# Antibody recognition of general stress protein CsbD

The target is general stress protein CsbD from Cyclobacteriaceae.

Target sequence: MQNKKTIKIENYQVTGDWGRQSSLLQEKFPELTDDDLEFEEGKEDELIRRLEVRLNKKHDEVVNIIRKSQLETI

Starting antibody Fv, with heavy (HC) and light (LC) chains each numbered sequentially: VH: EVQLVQSGAEVKKPGSSVKVSCKASGGIFRNYAISWVRQAPGQGLEWMGGIILIYGTTNYAQKFQGRVTITADESTSTAYMELSSLRSEDTAVYYCARRLVYRESGEEDFDSWGQGTLVTVSS VL: NFMLTQPHSVSESPGKTVTISCTRSSGSISNYVRYWYQQRPGSAPTTVIYRSIQRPSGVPDRFSGSIDSSSNSASLTISGLKTEDEADYYCQSGLSRKAYAVFGGGTKLTVL

All structures and binding effects described here come from computation, not measurement.

## 1. LC S52V/Q54E

LC Ser52 grazes target Gly19, and LC Gln54 grazes target Ser23 and Glu27. The variant is predicted to associate about as readily as the starting design, which is retained. The valine rests against Gly19 and the glutamate only brushes Ser23, suggesting that these peripheral changes matter little.

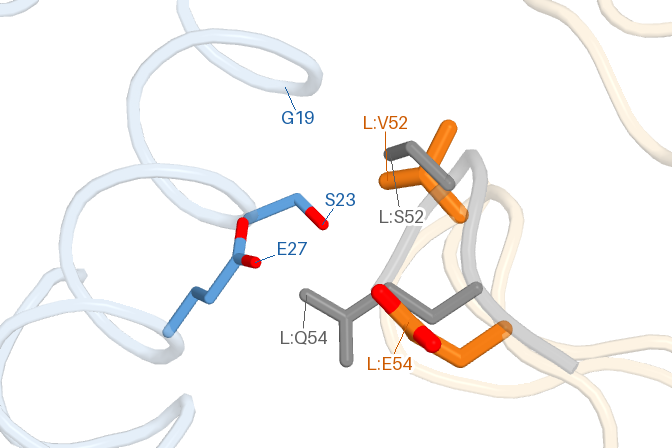
LC S52V/Q54E near target Gly19, Ser23 and Glu27, with old side chains gray, new ones orange and target residues blue. Only one of the repeated predictions is pictured each time, with dashes for its possible hydrogen bonds; the text goes by what most predictions agree on, which may be fewer bonds.

## 2. LC S96D/R97K

LC Ser96 hydrogen-bonds to target Glu38, while LC Arg97 bonds to both Glu38 and the target's Asp35 backbone. In the model, the pair appears highly detrimental to binding and is dropped. No reliable bound structure emerges. Aspartate may be repelled by this acidic patch, and lysine may not reproduce arginine's bonding.

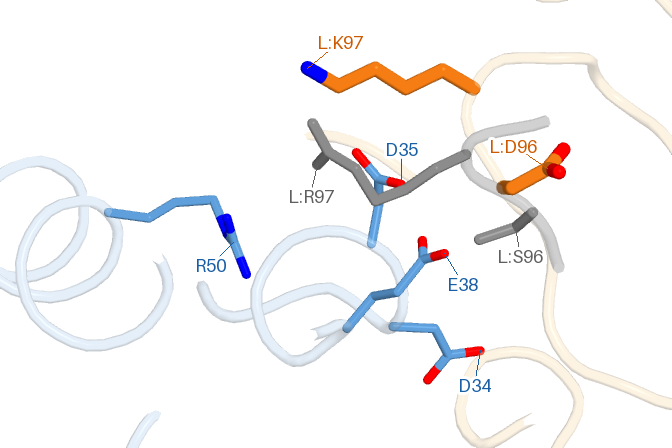
LC S96D/R97K with target Asp34, Asp35, Glu38 and Arg50.

## 3. HC R103G/LC R97L

HC Arg103 bonds to the target's Pro30 backbone and lies against Glu31, and LC Arg97 engages target Asp35, Glu38 and Arg50. The mutations are expected to weaken the complex and are discarded. The binder cannot be placed with confidence, but removing two positive charges plausibly suits this acidic surface poorly.

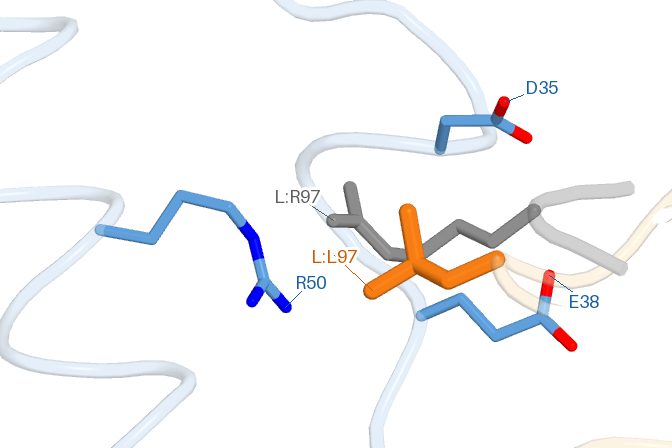
LC R97L with target Asp35, Glu38 and Arg50.

## 4. HC Y102R/LC I29S

HC Tyr102 leans on target Arg54, and LC Ile29 on target Val14, Trp18, Phe39 and Glu41. Predicted binding moves upward, making this the best design so far. HC Arg102 stays against Arg54 despite their like charges, the serine only skims its neighbors, and HC Arg103 adds packing with target Pro30. These contacts do not readily explain the gain.

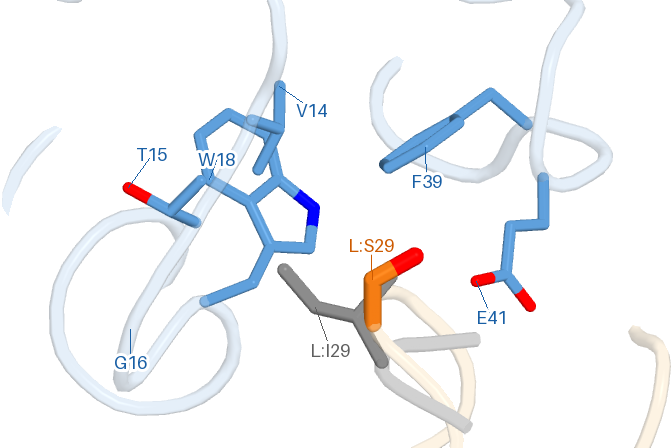
LC I29S beside target Val14, Trp18, Phe39 and Glu41.

## 5. LC S96G/A99V

The backbone of LC Ser96 bonds to target Glu38, whereas LC Ala99 has no lasting target contact. The computed verdict is unfavorable, and neither mutation is kept. The valine remains out of contact, and both LC Gly96 and LC Arg97 lack the former backbone bonds to Glu38. Glycine's flexibility may loosen this loop, CDR-L3, although LC Arg34 gains a salt bridge to Glu38.

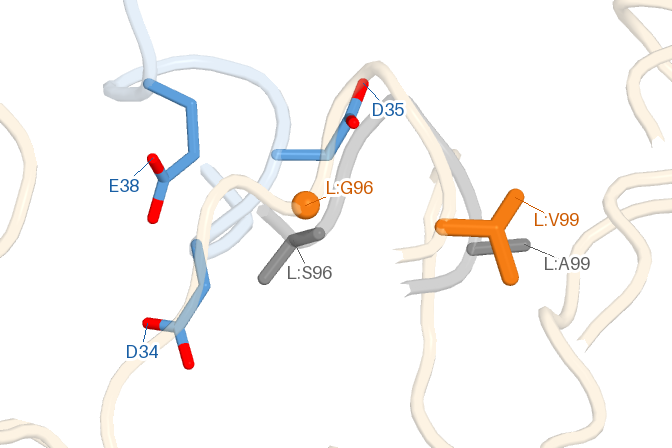
LC S96G/A99V with target Asp34, Asp35 and Glu38.

## 6. HC F110G/LC L95F

HC Phe110 makes no persistent target contact, and LC Leu95 just reaches target Glu38. With these mutations the modelled complex strengthens, and both are carried forward. The new residues touch the target no more than the old, though LC Ile67 now meets target Gly19. Moving bulk between the chains may reposition the loops, an indirect effect.

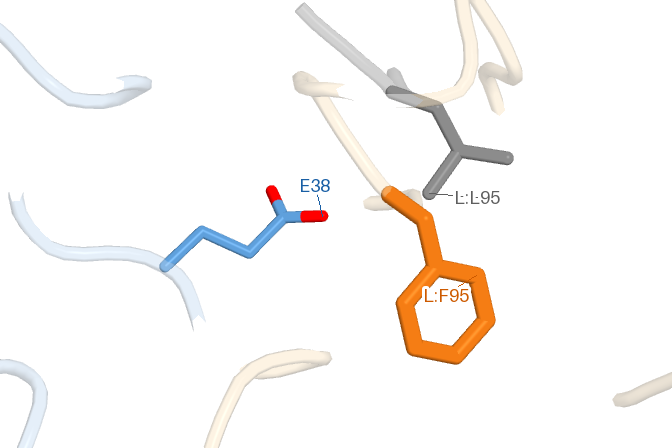
LC L95F near target Glu38.

## 7. HC R103Y/E108P

HC Arg103 contacts target Glu31 and bonds to the Pro30 backbone, while HC Glu108 has no stable target partner. The variant is predicted to associate more readily and becomes the best design so far. The tyrosine keeps the Glu31 contact, LC Arg51 now bonds to the backbone of target Pro30 and Leu32, and LC Lys98 loses its salt bridge to target Glu40. Proline may help by stiffening CDR-H3 and removing a negative charge, but the two contributions cannot be separated.

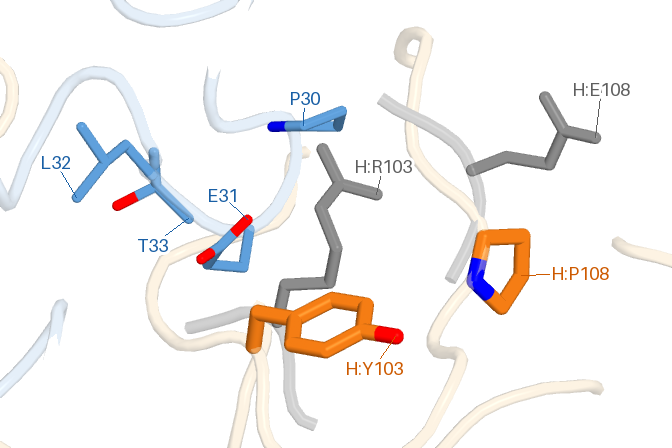
HC R103Y/E108P with target Pro30, Glu31, Leu32 and Thr33.

## 8. HC V101Y/LC K98H

HC Val101 forms a backbone bond to target Thr33 and sits against Asp35. LC Lys98 brushes target Glu38 and Glu40. The pair appears strongly detrimental to predicted binding and is rejected. The tyrosine keeps valine's contacts, but the histidine disengages, the binder shifts, and LC Tyr32 loses its bond to target Ser22. The larger ring at HC 101 may be hard to accommodate.

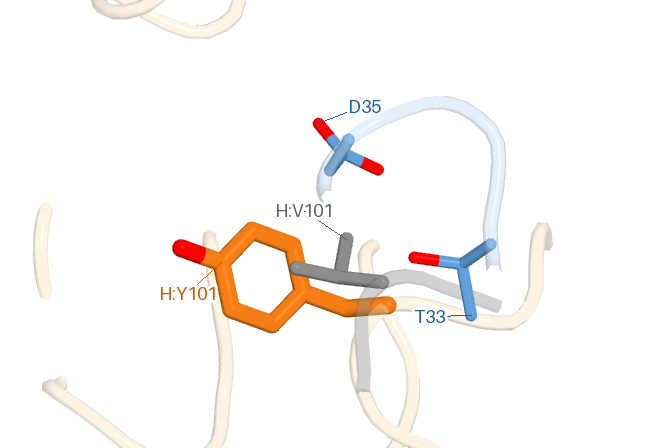
HC V101Y beside target Thr33 and Asp35.

## 9. HC V101I/LC R51N

HC Val101 engages target Thr33 and Asp35, while LC Arg51 lies along target Gln26 and bonds to Ser23, Pro30 and Leu32. The mutations are expected to weaken the complex greatly and are not adopted. No dependable structure results. Asparagine is probably too short to span arginine's partners, though the isoleucine may also contribute.

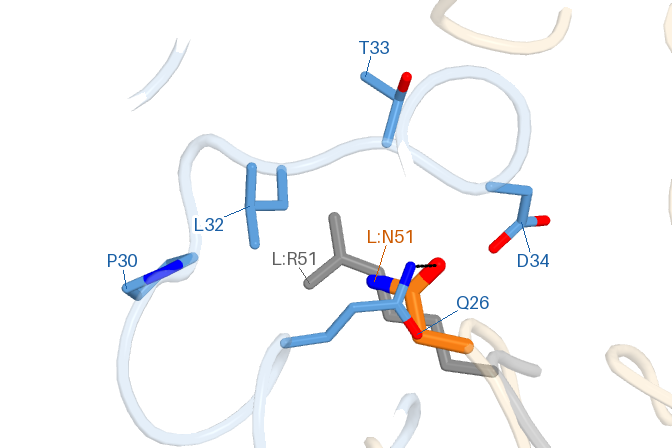
LC R51N with target Gln26, Pro30 and Leu32.

## 10. LC Q54R/S96G

LC Gln54 skims target Ser23, Gln26 and Glu27, and LC Ser96 contacts target Asp35 and bonds to Glu38. Predicted binding falls steeply, so the best design so far stands. Both new residues make only faint contact. LC Arg97 loses its bond to the Asp35 backbone and LC Arg34 its salt bridge to Glu38, again consistent with a loosened CDR-L3.

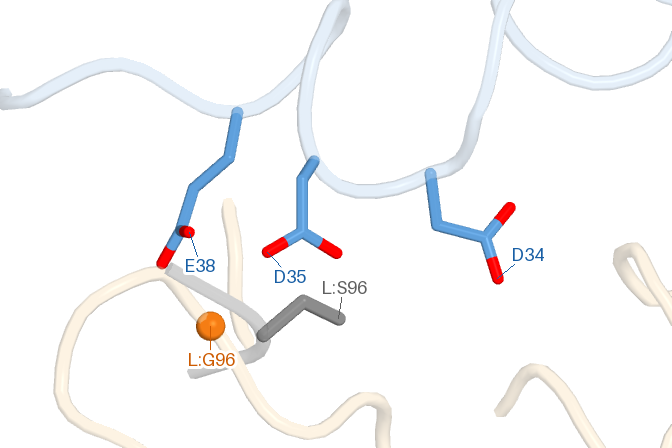
LC S96G with target Asp34, Asp35 and Glu38.

## 11. LC S28Y/I53H

LC Ser28 grazes target Glu41, and LC Ile53 rests on target Ser23. The computed effect on binding is unfavorable, and the pair is set aside. The tyrosine still only grazes Glu41, while the histidine adds a hydrogen bond to target Glu27. Losses elsewhere, including packing with target Phe39 and Gly19 and the Glu38 salt bridge, may outweigh that bond.

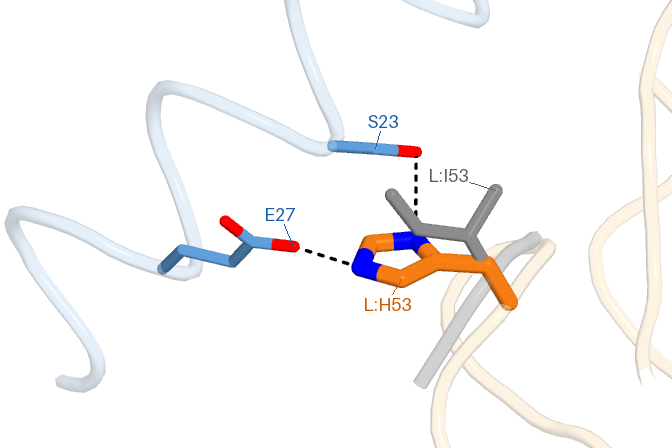
LC I53H beside target Ser23 and Glu27.

## 12. HC V101P/LC S29G

HC Val101 meets target Thr33 and Asp35. LC Ser29 by now lies against target Phe39 and Glu41, with a backbone bond to the latter. Owing to these mutations, the modelled complex weakens sharply, and they are dropped. Proline retains contact with both partners, but glycine gives up the Glu41 bond. The LC Tyr32 bond to target Ser22 also disappears, suggesting a disturbed CDR-L1.

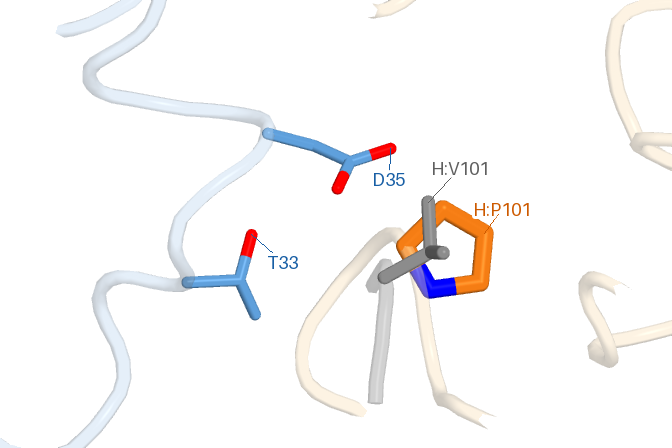
HC V101P beside target Thr33 and Asp35.

## 13. HC L100H/R102E

HC Leu100 rests against target Thr33, and HC Arg102 against target Arg54. The variant is predicted to associate far less readily than the best design so far and is discarded. The histidine loses contact, and the glutamate scarcely reaches Arg54, forming no salt bridge. Lost packing and the site's overall acidity may count for more than one potential charge pair.

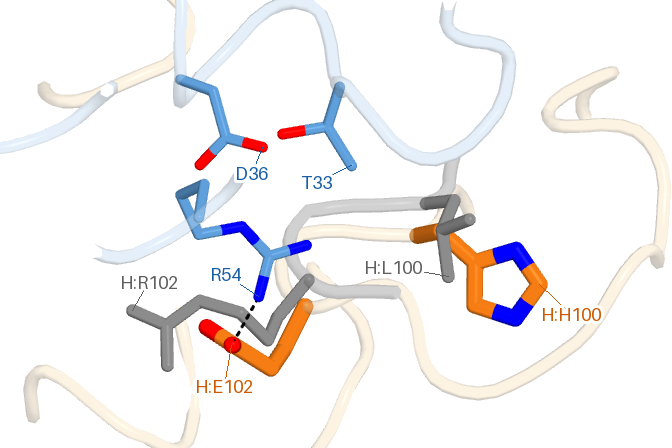
HC L100H/R102E with target Thr33, Asp36 and Arg54.

## 14. LC S29I/S96G

LC Ser29 contacts target Phe39 and Glu41, and LC Ser96 contacts target Asp35 and Glu38. The pair appears detrimental to modelled binding and is not kept. The restored isoleucine reaches target Trp18, but the backbone bonds from these two positions vanish, as does the bond from LC Ser30 to Phe39. Added hydrophobic contact seemingly fails to compensate.

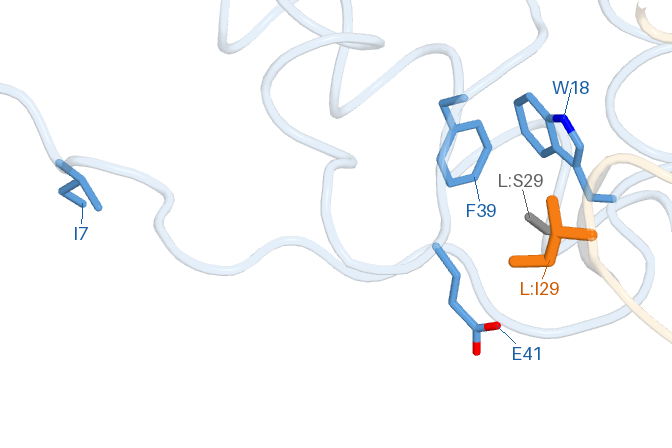
LC S29I with target Ile7, Trp18, Phe39 and Glu41.

## 15. LC Y32F/Q54R

LC Tyr32 covers target Trp18 and Gly19 and bonds to Ser22, while LC Gln54 lightly touches the same helix. The mutations are expected to leave the complex about as stable and are not carried forward. Phenylalanine preserves the packing without the bond, and salt bridges form from LC Arg54 to target Glu27 and from LC Lys98 to target Glu40. Either the hydroxyl matters little or these gains offset its loss.

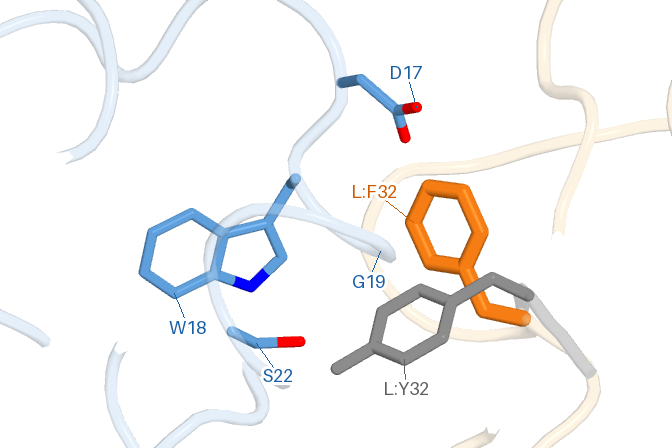
LC Y32F beside target Asp17, Trp18, Gly19 and Ser22.

## 16. HC R99N/V101N

HC Arg99 forms a salt bridge with target Asp35, which HC Val101 also touches while bonding to target Thr33. The predicted effect is strongly unfavorable, and the variant is rejected. Neither asparagine maintains these interactions, and the binder shifts. HC Arg102 takes over the Asp35 bridge, which apparently cannot make up for the packing lost along CDR-H3.

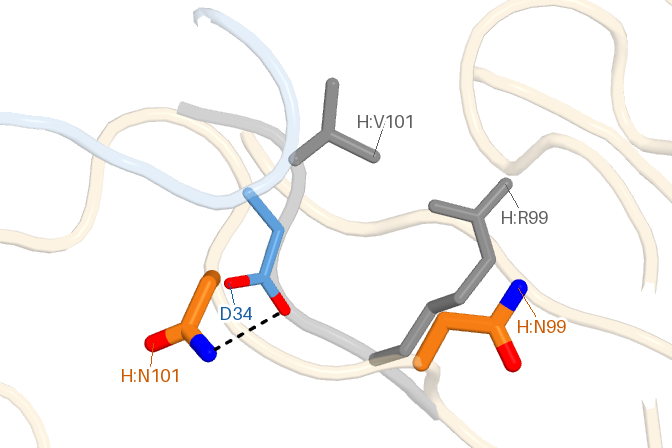
HC R99N/V101N near target Asp34, with the old binder overlaid on the new pose.

## What CsbD asks of a binder

The best design overall is variant 7, which combines HC Y102R/R103Y/E108P/F110G with LC I29S/L95F. Its interface is confidently modelled, and its predicted binding is far better than that of the starting design.

Final sequence: VH: EVQLVQSGAEVKKPGSSVKVSCKASGGIFRNYAISWVRQAPGQGLEWMGGIILIYGTTNYAQKFQGRVTITADESTSTAYMELSSLRSEDTAVYYCARRLVRYESGEPDGDSWGQGTLVTVSS VL: NFMLTQPHSVSESPGKTVTISCTRSSGSSSNYVRYWYQQRPGSAPTTVIYRSIQRPSGVPDRFSGSIDSSSNSASLTISGLKTEDEADYYCQSGFSRKAYAVFGGGTKLTVL

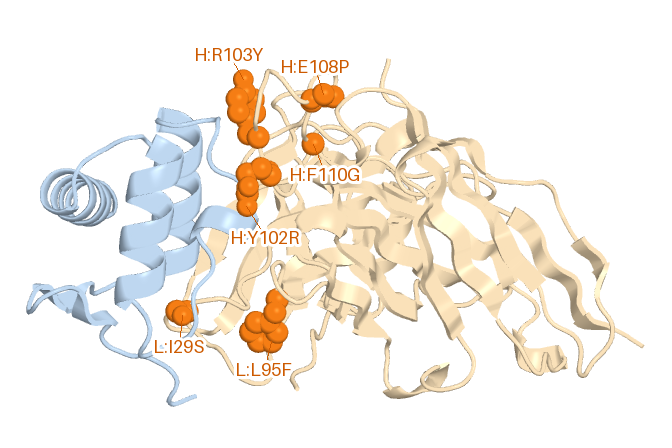
The final complex, with the target pale blue, the binder pale orange and side chains that differ from the start as orange spheres.

The predictions favor arginines and backbone hydrogen bonds along the target's acidic stretch from Pro30 to Glu41. HC Arg99 pairs with target Asp35 and LC Arg34 with target Glu38, while LC Arg51 and LC Arg97 reach the target backbone. Small polar serines at LC 29, 30 and 96 add bonds to target Glu41, Phe39 and Glu38, respectively.

For packing, they favor leucine at HC 100 and compact valine at HC 101 beside target Thr33 and Asp35, followed by arginine at HC 102 and tyrosine at HC 103. An aromatic ring at LC 32 suits target Trp18 and Gly19. Positions with little direct contact also deserve attention, since HC Pro108, HC Gly110 and LC Phe95 all accompany predicted gains.

The predictions disfavor variants with acidic residues at LC 96 or HC 102, glycine at LC 29 or 96, or replacements for HC Arg99, HC Val101, LC Arg51 or LC Arg97. Because every variant carries two mutations, these single-position preferences remain inferences.